# Nanobody design against a RelE/ParE family toxin

The target was a type II toxin-antitoxin system RelE/ParE family toxin from an unclassified Reichenbachiella.

Target sequence (possibly one domain of the protein): MALQVNWSPLAQDKRKSILAFWIENNGDHSYSLKFNSLFKEATTQLSKFPYIGRPSDIPGVRIKIVRDYLLFYEDTKFTIEILTIWDSRQDPTNLKIDS

Starting nanobody (numbered sequentially, as is the target): QVQLVESGGGLVQAGGSLRLSCAASGNIFIPLNAGWYRQTPGSQRELVATIGPGTRGQAGNTNYVDSVKGRFTISGDNAKNTVYLQMSSLKPEDTAVYYCNLIALDRRTYEEYNYWGQGTQVTVSS

This is the structural model for those sequences.
């Protein structure tokens, strides 16, 4: 039985930002639509097979790799909780120094 | 919430080694990225090394500024909530205040936080 997939507010914002980036960077919607489909496919797979993501350093939190993006998630008895999306290609020079 | 405490700095002769430690205190969040930065007076804080999220049995992706490649190694110890910078073959130009950085997710509020330590001085004499 498939678990319900819930996206945190942060993960929703990250997904929107990723899709917007590909529209702006490519000048059309093709990669944006492709990544939207990839995220949907990944979360559908997690809903059926919660354990397929790699275990993270934190017990109960797993990582599903989607191309260069890492979906951090946890499962409950009834849900898959998508916590955030982290870009594995993040350039260290783009990290902001603030508090 | 989370406080970062650097340690392990000090005075060392050129060619020597130091290991910096950055311990996170307080309740644990999900770490997304950690790093070491350094700063000399009158300059902007420079990235030294970063380490991304790891998985059980494998370290996360690491990145280094070119000037420290082959000499410095960043690593983590999840059991101690600590990130390390192993510094070897130290040079006078490595003299700086070293700051650790942690970007972490609070899974209860779904918010990301950007934490900085207070810094530890490293001084390399010729």
């Amino acid at each position: 039985m498939a678990l319900q997939v819930n996206w945190s507010p942060l993960a929703q914002d990250k997904r929107k930002s990723i899709l917007a980036f590909w529209i702006e960077n490519n000048g059309d919607h093709s990669y944006s639509l492709k990544f939207n489909s990839l995220f949907k496919e990944a979360t559908t797979q997690l809903s059926k097979f919660p354990y397929i993501g790699r275990p993270s350093d934190i017990p109960g939190v797993r990582i599903k790799i989607v191309r260069d993006y890492l979906l951090f998630y946890e499962d409950t008895k009834f849900t898959i909780e998508i916590l955030t999306i982290w870009d594995s290609r993040q350039d260290p020079t783009n990290l902001k120094i603030d508090s | 919430q989370v406080q970062l405490v650097e340690s392990g700095g000090g005075l060392v002769q050129a060619g020597g080694s130091l290991r910096l430690s950055c311990a996170a205190s307080g309740n644990i969040f999900i770490p997304l990225n950690a790093g070491w930065y350094r700063q000399t007076p009158g300059s902007q804080r420079e990235l030294v090394a970063t380490i991304g999220p790891g998985t059980r049995g494998q370290a996360g992706n690491t990145n280094y500024v070119d000037s420290v490649k082959g000499r410095f190694t960043i690593s983590g110890d999840n059991a101690k909530n600590t990130v390390y910078l192993q510094m070897s073959s130290l040079k006078p130009e490595d003299t700086a205040v070293y700051y650790c950085n942690l970007i972490a997710l609070d899974r209860r509020t779904y918010e990301e936080y950007n934490y900085w330590g207070q810094g530890t001085q490293v001084t390399v004499s010729s």

Nothing was tested at the bench, so all structures and effects on binding here are computed predictions.

Round 1. Leu32→Phe + Thr55→Lys gave a poorer predicted binder than the starting nanobody, which remained the parent sequence. Leu32, in CDR1, had rested against the target's strand residues Phe72, Thr84 and Trp86, while Thr55, in CDR2, had lain against the target's Arg54 and Pro55. The variant could not be placed on the target with confidence. A phenyl ring may have crowded the first site, or lysine may have been repelled by Arg54 at the second, but the two effects could not be separated.

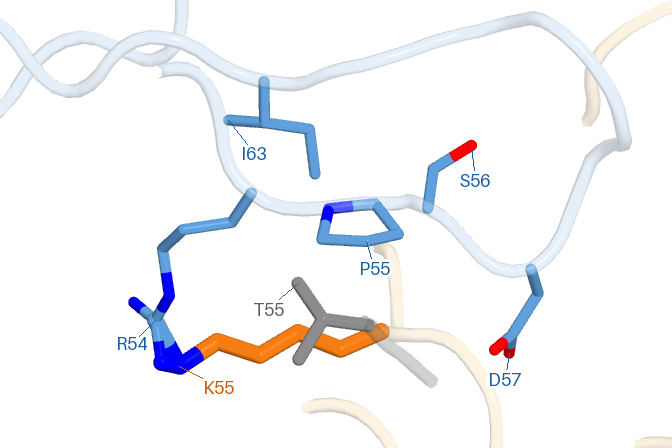
Thr55→Lys near target Arg54, Pro55 and Ile63, with the old side chain in gray, the new one in orange and target residues in blue. Only one of the repeated predictions is pictured each time, with dashes for its possible hydrogen bonds; the text follows the consensus of the predictions, so the two can differ.

Round 2. Pro53→Leu was predicted to be harmful and was dropped. This CDR2 proline had sat on the target's Leu70 and Phe72, and with leucine no reliable binding mode emerged. Both side chains are nonpolar, so the site probably needed more than hydrophobicity. Proline is compact and restricts the backbone, and either property may have helped the loop fit.

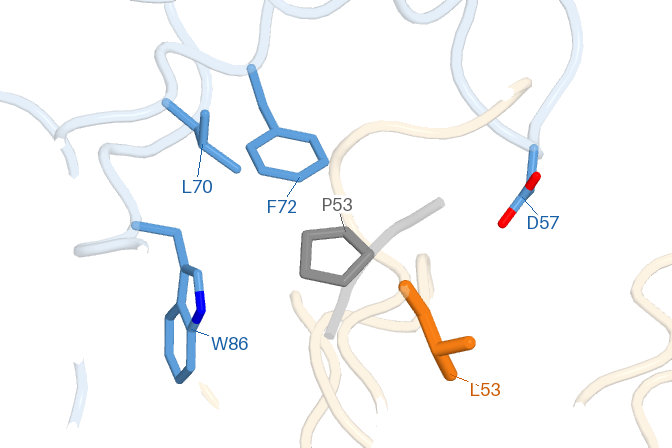
Pro53→Leu, laid onto the earlier design's pose, with target Leu70, Phe72 and Trp86.

Round 3. With Leu32→Trp + Leu105→Tyr, predicted affinity decreased, and the parent sequence was kept. The two leucines had covered neighbouring parts of the target's strands, Leu32 on Phe72, Thr84 and Trp86, and Leu105 of CDR3 on Leu83 and Thr84. The variant's position on the target was uncertain. This surface may have had little room for large rings, although neither aromatic substitution at position 32 had been tested alone.

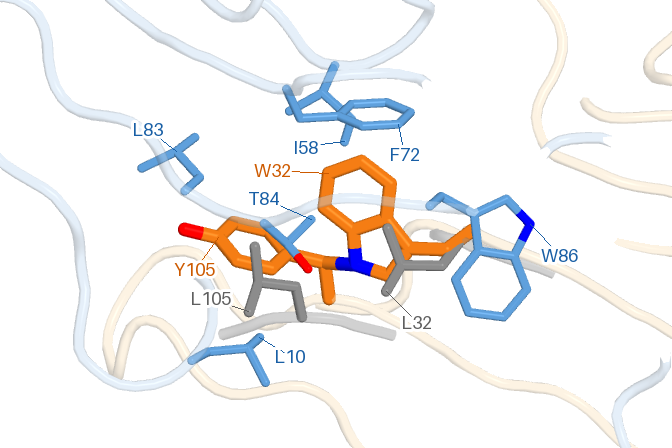
Leu32→Trp + Leu105→Tyr with target Phe72, Leu83, Thr84 and Trp86.

Round 4. Arg107→Glu was a predicted loss and was not carried forward. The CDR3 arginine had formed a salt bridge with the target's Glu74 and leaned on its Val61. The glutamate variant had no dependable pose, plausibly because reversing the charge removed the salt bridge and would have set two carboxylates side by side.

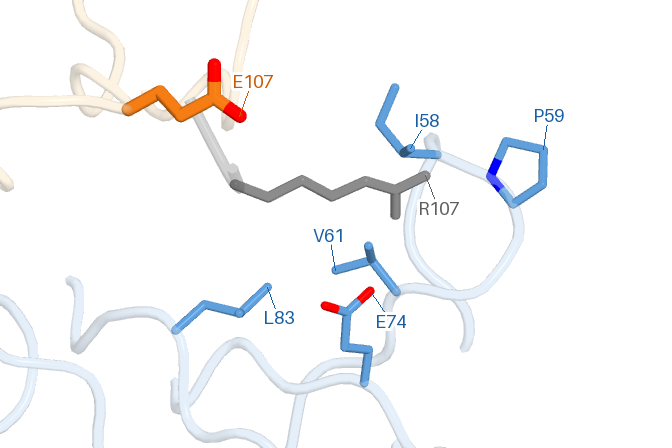
Arg107→Glu, laid onto the earlier design's pose, with target Val61 and Glu74.

Round 5. Arg56→Glu was predicted to be harmless but brought no gain, so the parent sequence stood. This CDR2 residue held the target's Pro55 through a hydrogen bond between the two backbones. Glutamate kept that bond and added some contact with the proline. A main-chain bond does not require a particular side chain, which probably explains why this charge reversal was tolerated.

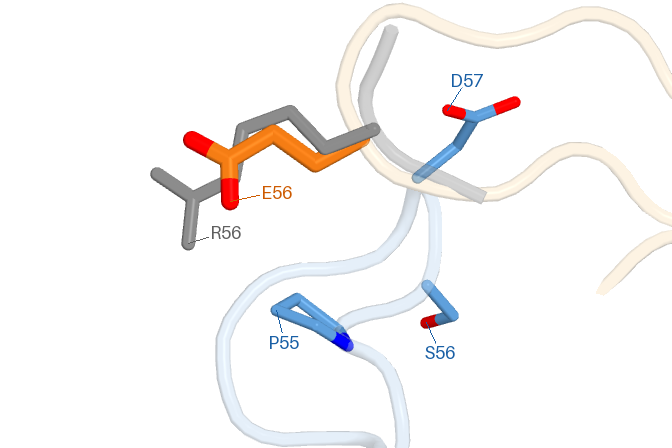
Arg56→Glu beside target Pro55, Ser56 and Asp57.

Round 6. Arg107→Leu + Glu112→Met left predicted affinity about level and was not adopted. In the parent sequence, Arg107 had paired with the target's Glu74, while Glu112, also in CDR3, had formed a salt bridge with target Lys14, hydrogen-bonded to Thr84 and touched Leu10. The variant docked differently, with Leu107 at the target's Gln12 and Arg15 and Met112 against its Ser32, Leu33 and Asn36. Because the tie came from another pose, it did not show that the original site could do without the two charges.

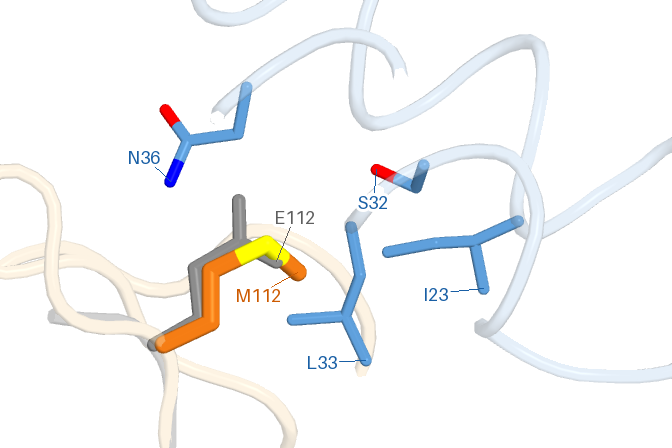
Glu112→Met, with the old binder laid onto the new pose, near target Ser32, Leu33 and Asn36.

Round 7. Gly54→Ala + Thr55→Met produced a better predicted binder, which became the parent sequence. Like the glycine before it, Ala54 only grazed the target's Ser56, Asp57 and Ile63. Met55 kept threonine's contact with target Arg54, gave up Pro55 and reached the strand residues Ile63 and Ile65. A long, flexible, nonpolar side chain suits such a pair of isoleucines, though this round alone could not divide the credit between the substitutions.

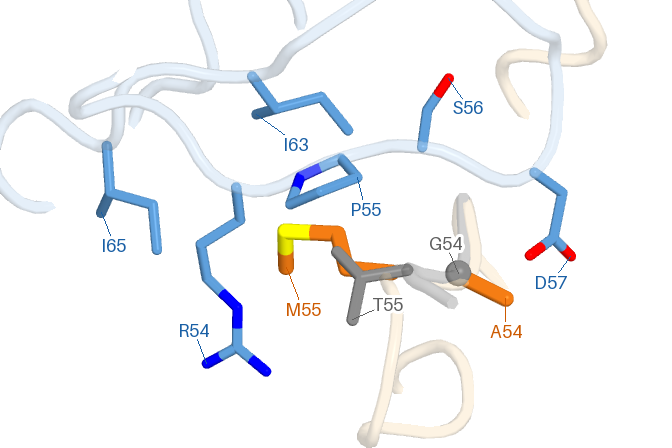
Gly54→Ala + Thr55→Met with target Arg54, Asp57, Ile63 and Ile65.

Round 8. Arg56→Lys made no appreciable difference to predicted binding, and arginine was retained. Lysine made the same backbone hydrogen bond to the target's Pro55 and lay against it in the same way. Together with round 5, this suggested that the position contributed mainly through its main chain.

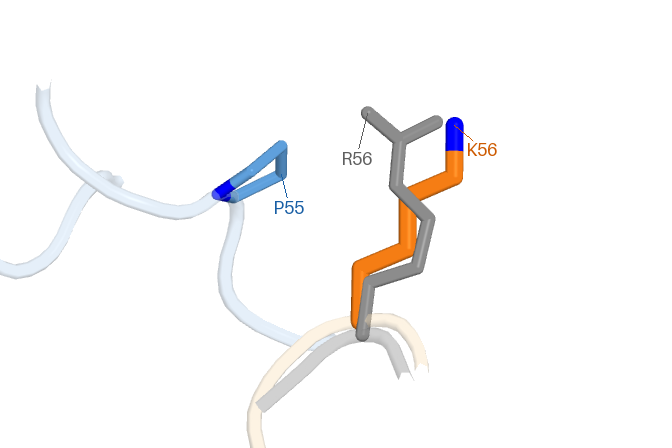
Arg56→Lys beside target Pro55.

Round 9. Predicted affinity increased with Glu111→Gln + Asn114→Pro, and both CDR3 substitutions entered the parent sequence. Position 111 had no lasting contact with the target before or after. Asn114 had brushed the target's Asp98, whereas Pro114 made no consistent contact, and the binder's Arg107 lost a hydrogen bond to the backbone of target Pro59. The contacts therefore did not explain the gain. Removing a negative charge or stiffening the loop might have contributed.

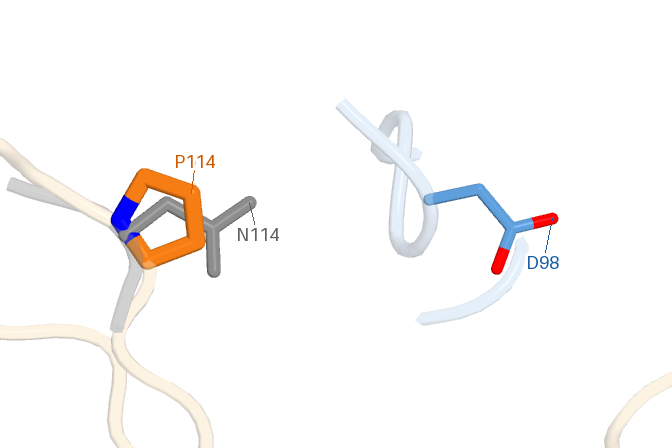
Asn114→Pro near target Asp98.

Round 10. The reversion Met55→Thr was expected to be a weaker binder, so methionine stayed. Threonine still touched the target's Arg54 and Ile63 but no longer reached Ile65, and the binder's Arg56 lost a hydrogen bond to Arg54. With Ala54 unchanged, this round isolated a benefit of Met55, most likely from its fuller coverage of the two isoleucines.

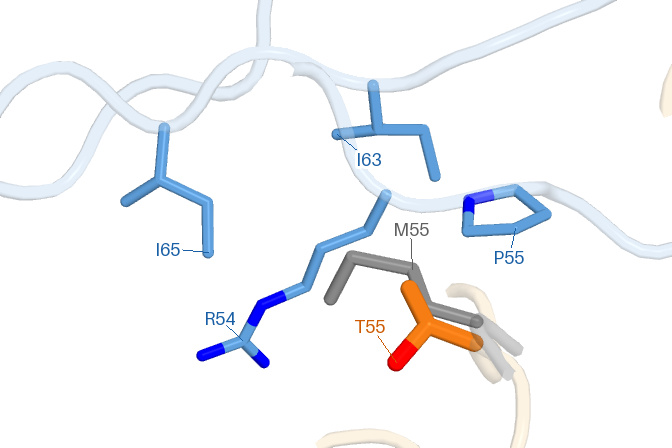
Met55→Thr with target Arg54, Ile63 and Ile65.

Round 11. Phe29→Tyr + Asn33→Phe, both in CDR1, lowered predicted affinity and were discarded. Tyr29 skimmed the target's Ile58 just as phenylalanine had, and Phe33 met the same Trp86 and Pro92 of the target as asparagine had. An aromatic ring might seem a natural partner for tryptophan and proline, but it found no additional partners. The contacts did not reveal the cause of the loss or which substitution was responsible.

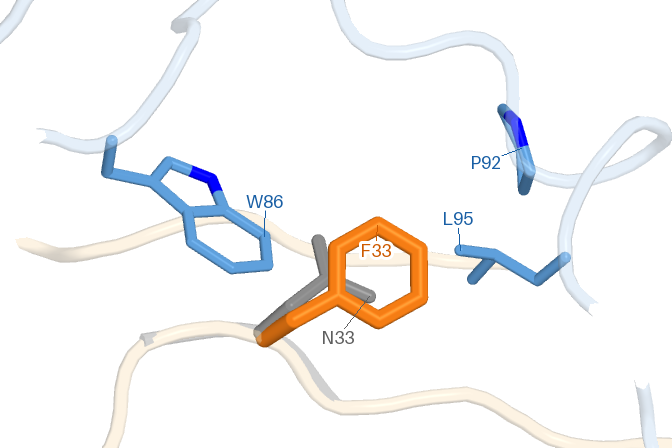
Asn33→Phe with target Trp86, Pro92 and Leu95.

Round 12. Arg56→Glu + Pro114→Asn was neutral for predicted binding, leaving the parent sequence as it was. Glu56 preserved the backbone bond to the target's Pro55 but not the hydrogen bond to Arg54, and Asn114 picked up a contact with target Leu95. Elsewhere, the binder's Tyr37 replaced its Thr50 against target Pro92, and its Pro53 lost touch with target Trp86. Position 56 again appeared tolerant. The result also cast doubt on Pro114 as the sole source of the gain in round 9, although the paired substitutions could have offset each other.

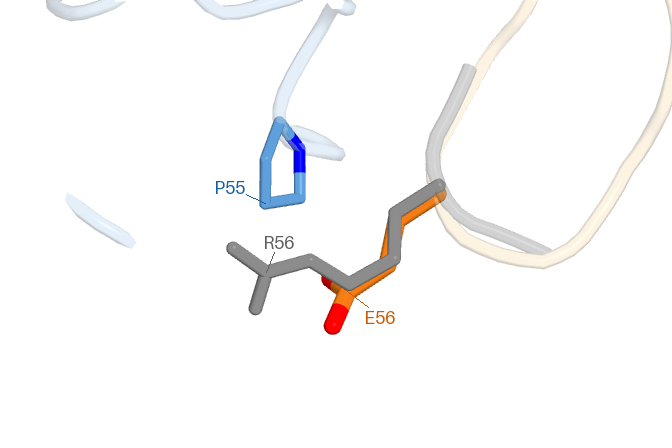
Arg56→Glu beside target Pro55.

Round 13. Leu105→Ala + Glu112→Arg was a large predicted loss and was rejected. Leu105 had covered the target's Leu83, and Glu112 had engaged its Leu10, Lys14 and Thr84. No trustworthy pose was found for the variant. Alanine would have removed most of a nonpolar contact, and arginine would have faced the like charge of Lys14, so either could have been responsible.

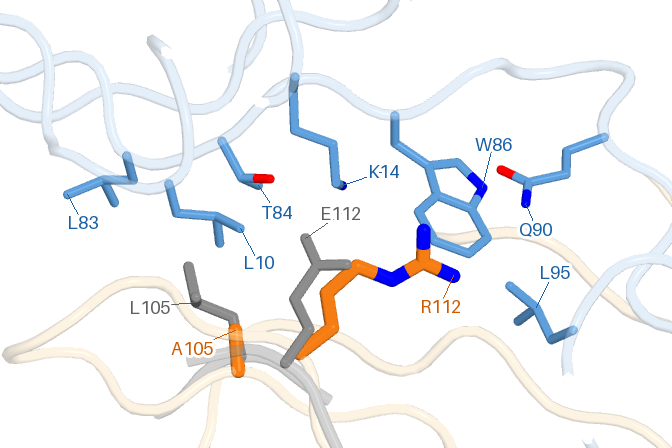
Leu105→Ala + Glu112→Arg, laid onto the earlier design's pose, with target Leu10, Lys14, Leu83 and Thr84.

Round 14. Met55→Arg + Arg107→Val made a far poorer predicted binder, and neither substitution was kept. Methionine's contacts with the target's Arg54, Ile63 and Ile65 and arginine's salt bridge with its Glu74 gave way to an uncertain placement. As in round 1, a positive charge at position 55 would have sat near target Arg54, and valine could not have paired with Glu74. The share of each was unknown.

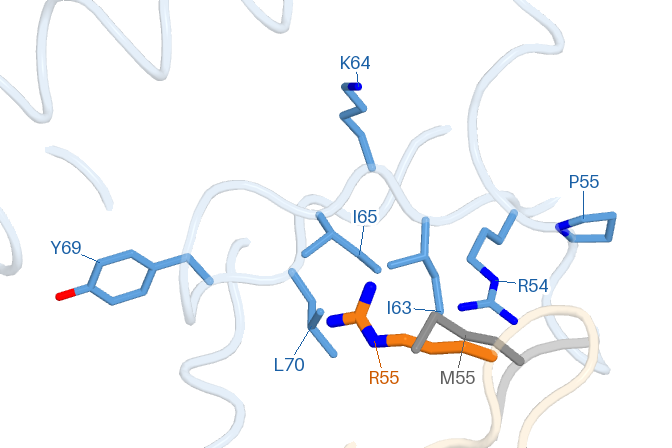
Met55→Arg, laid onto the earlier design's pose, with target Arg54, Ile63 and Ile65.

Round 15. Predicted affinity fell sharply with Arg107→Tyr, so the parent sequence was unchanged. Arginine's salt bridge with the target's Glu74 was removed, and the variant had no well-defined pose. Tyrosine is large and can donate a hydrogen bond, but it is uncharged. No variant lacking Arg107 had confidently kept the original pose, which suggested that the positive charge helped to anchor it.

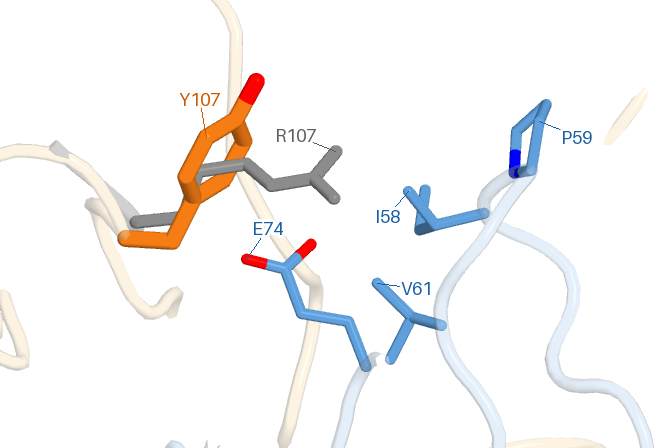
Arg107→Tyr with target Pro59, Val61 and Glu74.

Round 16. Phe29→Ser + Tyr110→Arg was predicted to be helpful and became the parent sequence. Ser29 remained only marginally in touch with the target's Ile58. Tyr110, in CDR3, had lain on the target's Ser8 and Leu83, whereas arginine kept the Leu83 contact and formed salt bridges with both Glu74 and Glu81. The binder's Arg56 lost its hydrogen bond to target Arg54. A second positive charge at this acidic patch was a plausible source of the gain, but the serine could not be ruled out.

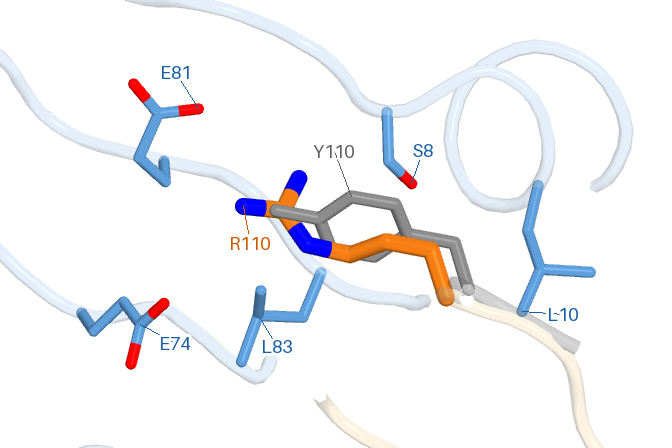
Tyr110→Arg with target Glu74, Glu81 and Leu83.

Round 17. Thr50→Arg was expected to be a stronger binder and was carried forward. Threonine at this CDR2 position had made no sustained contact, while arginine reached the target's Pro92 and Leu95. The binder's framework also joined in, with Tyr37 meeting target Ile97, and Leu47 and Asn63 meeting target Pro92. No new salt bridge appeared, so the benefit probably came from the side chain's length and from wider contact with the target's C-terminal segment.

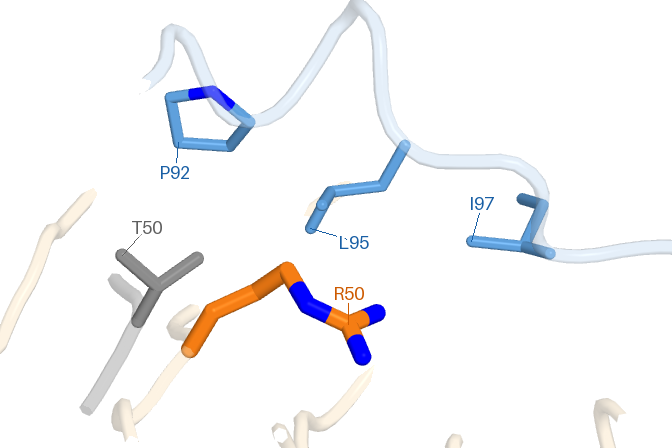
Thr50→Arg with target Pro92, Leu95 and Ile97.

Round 18. Ile30→Leu + Leu105→Met was predicted to be very harmful and was dropped. Ile30, in CDR1, had nestled among the target's Ile58, Val61 and Phe72, and Leu105 had rested on its Leu83. Although both substitutions were conservative, the variant could not be docked with confidence. Side-chain shape may have mattered at one or both sites, but neither substitution was tested alone.

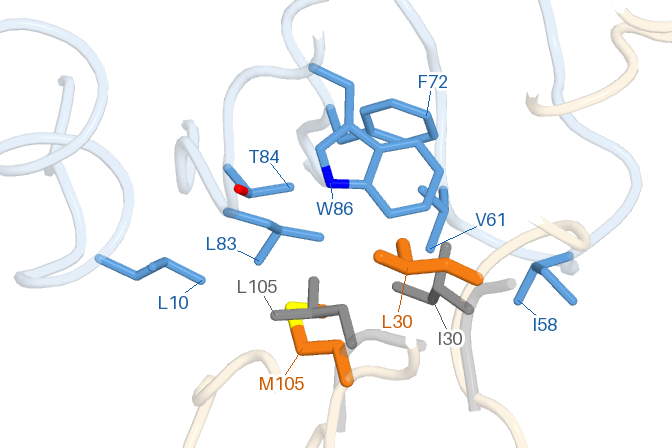
Ile30→Leu + Leu105→Met with target Ile58, Val61, Phe72 and Leu83.

The best design was the parent sequence from round 17, a far better predicted binder than the start, with a confidently modelled interface. It carried Phe29→Ser + Thr50→Arg + Gly54→Ala + Thr55→Met + Tyr110→Arg + Glu111→Gln + Asn114→Pro.

Final sequence: QVQLVESGGGLVQAGGSLRLSCAASGNISIPLNAGWYRQTPGSQRELVARIGPAMRGQAGNTNYVDSVKGRFTISGDNAKNTVYLQMSSLKPEDTAVYYCNLIALDRRTRQEYPYWGQGTQVTVSS

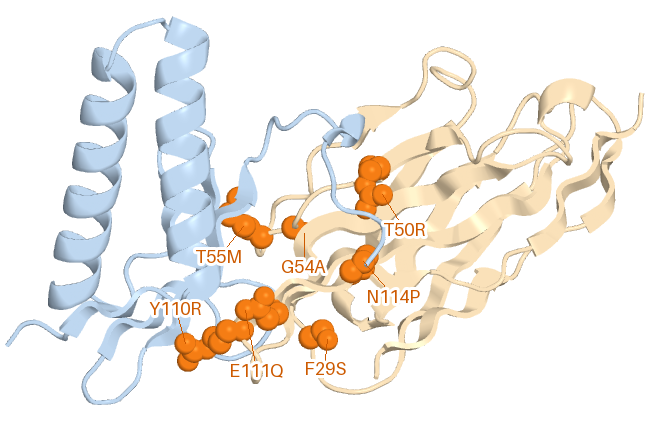
The final complex, with the target in pale blue, the binder in pale orange and the side chains that differ from the start as orange spheres.

Overall, the predictions favored a closely fitted nonpolar core. The binder's Ile30, Leu32, Pro53 and Leu105 covered the target's Ile58, Val61, Leu70, Phe72, Leu83 and Trp86. Every variant that altered one of these binder residues was a predicted loss, although only Pro53 was changed alone. Position 55 favored a long, uncharged side chain reaching target Ile63 and Ile65, while position 56 seemed to need mainly its backbone.

Around that core, the predictions favored complementary charges, with arginine at 107 and probably 110 facing the target's Glu74 and Glu81, and glutamate at 112 facing its Lys14. They also favored a long arginine at 50, accompanied by framework contacts along the target's C-terminal segment from Pro92 onward. The clearest things to avoid were replacing Arg107 or Pro53. On the weaker evidence of paired substitutions, the predictions also disfavored aromatic rings at 32, 33 and 105, and positive charges at 55 and 112.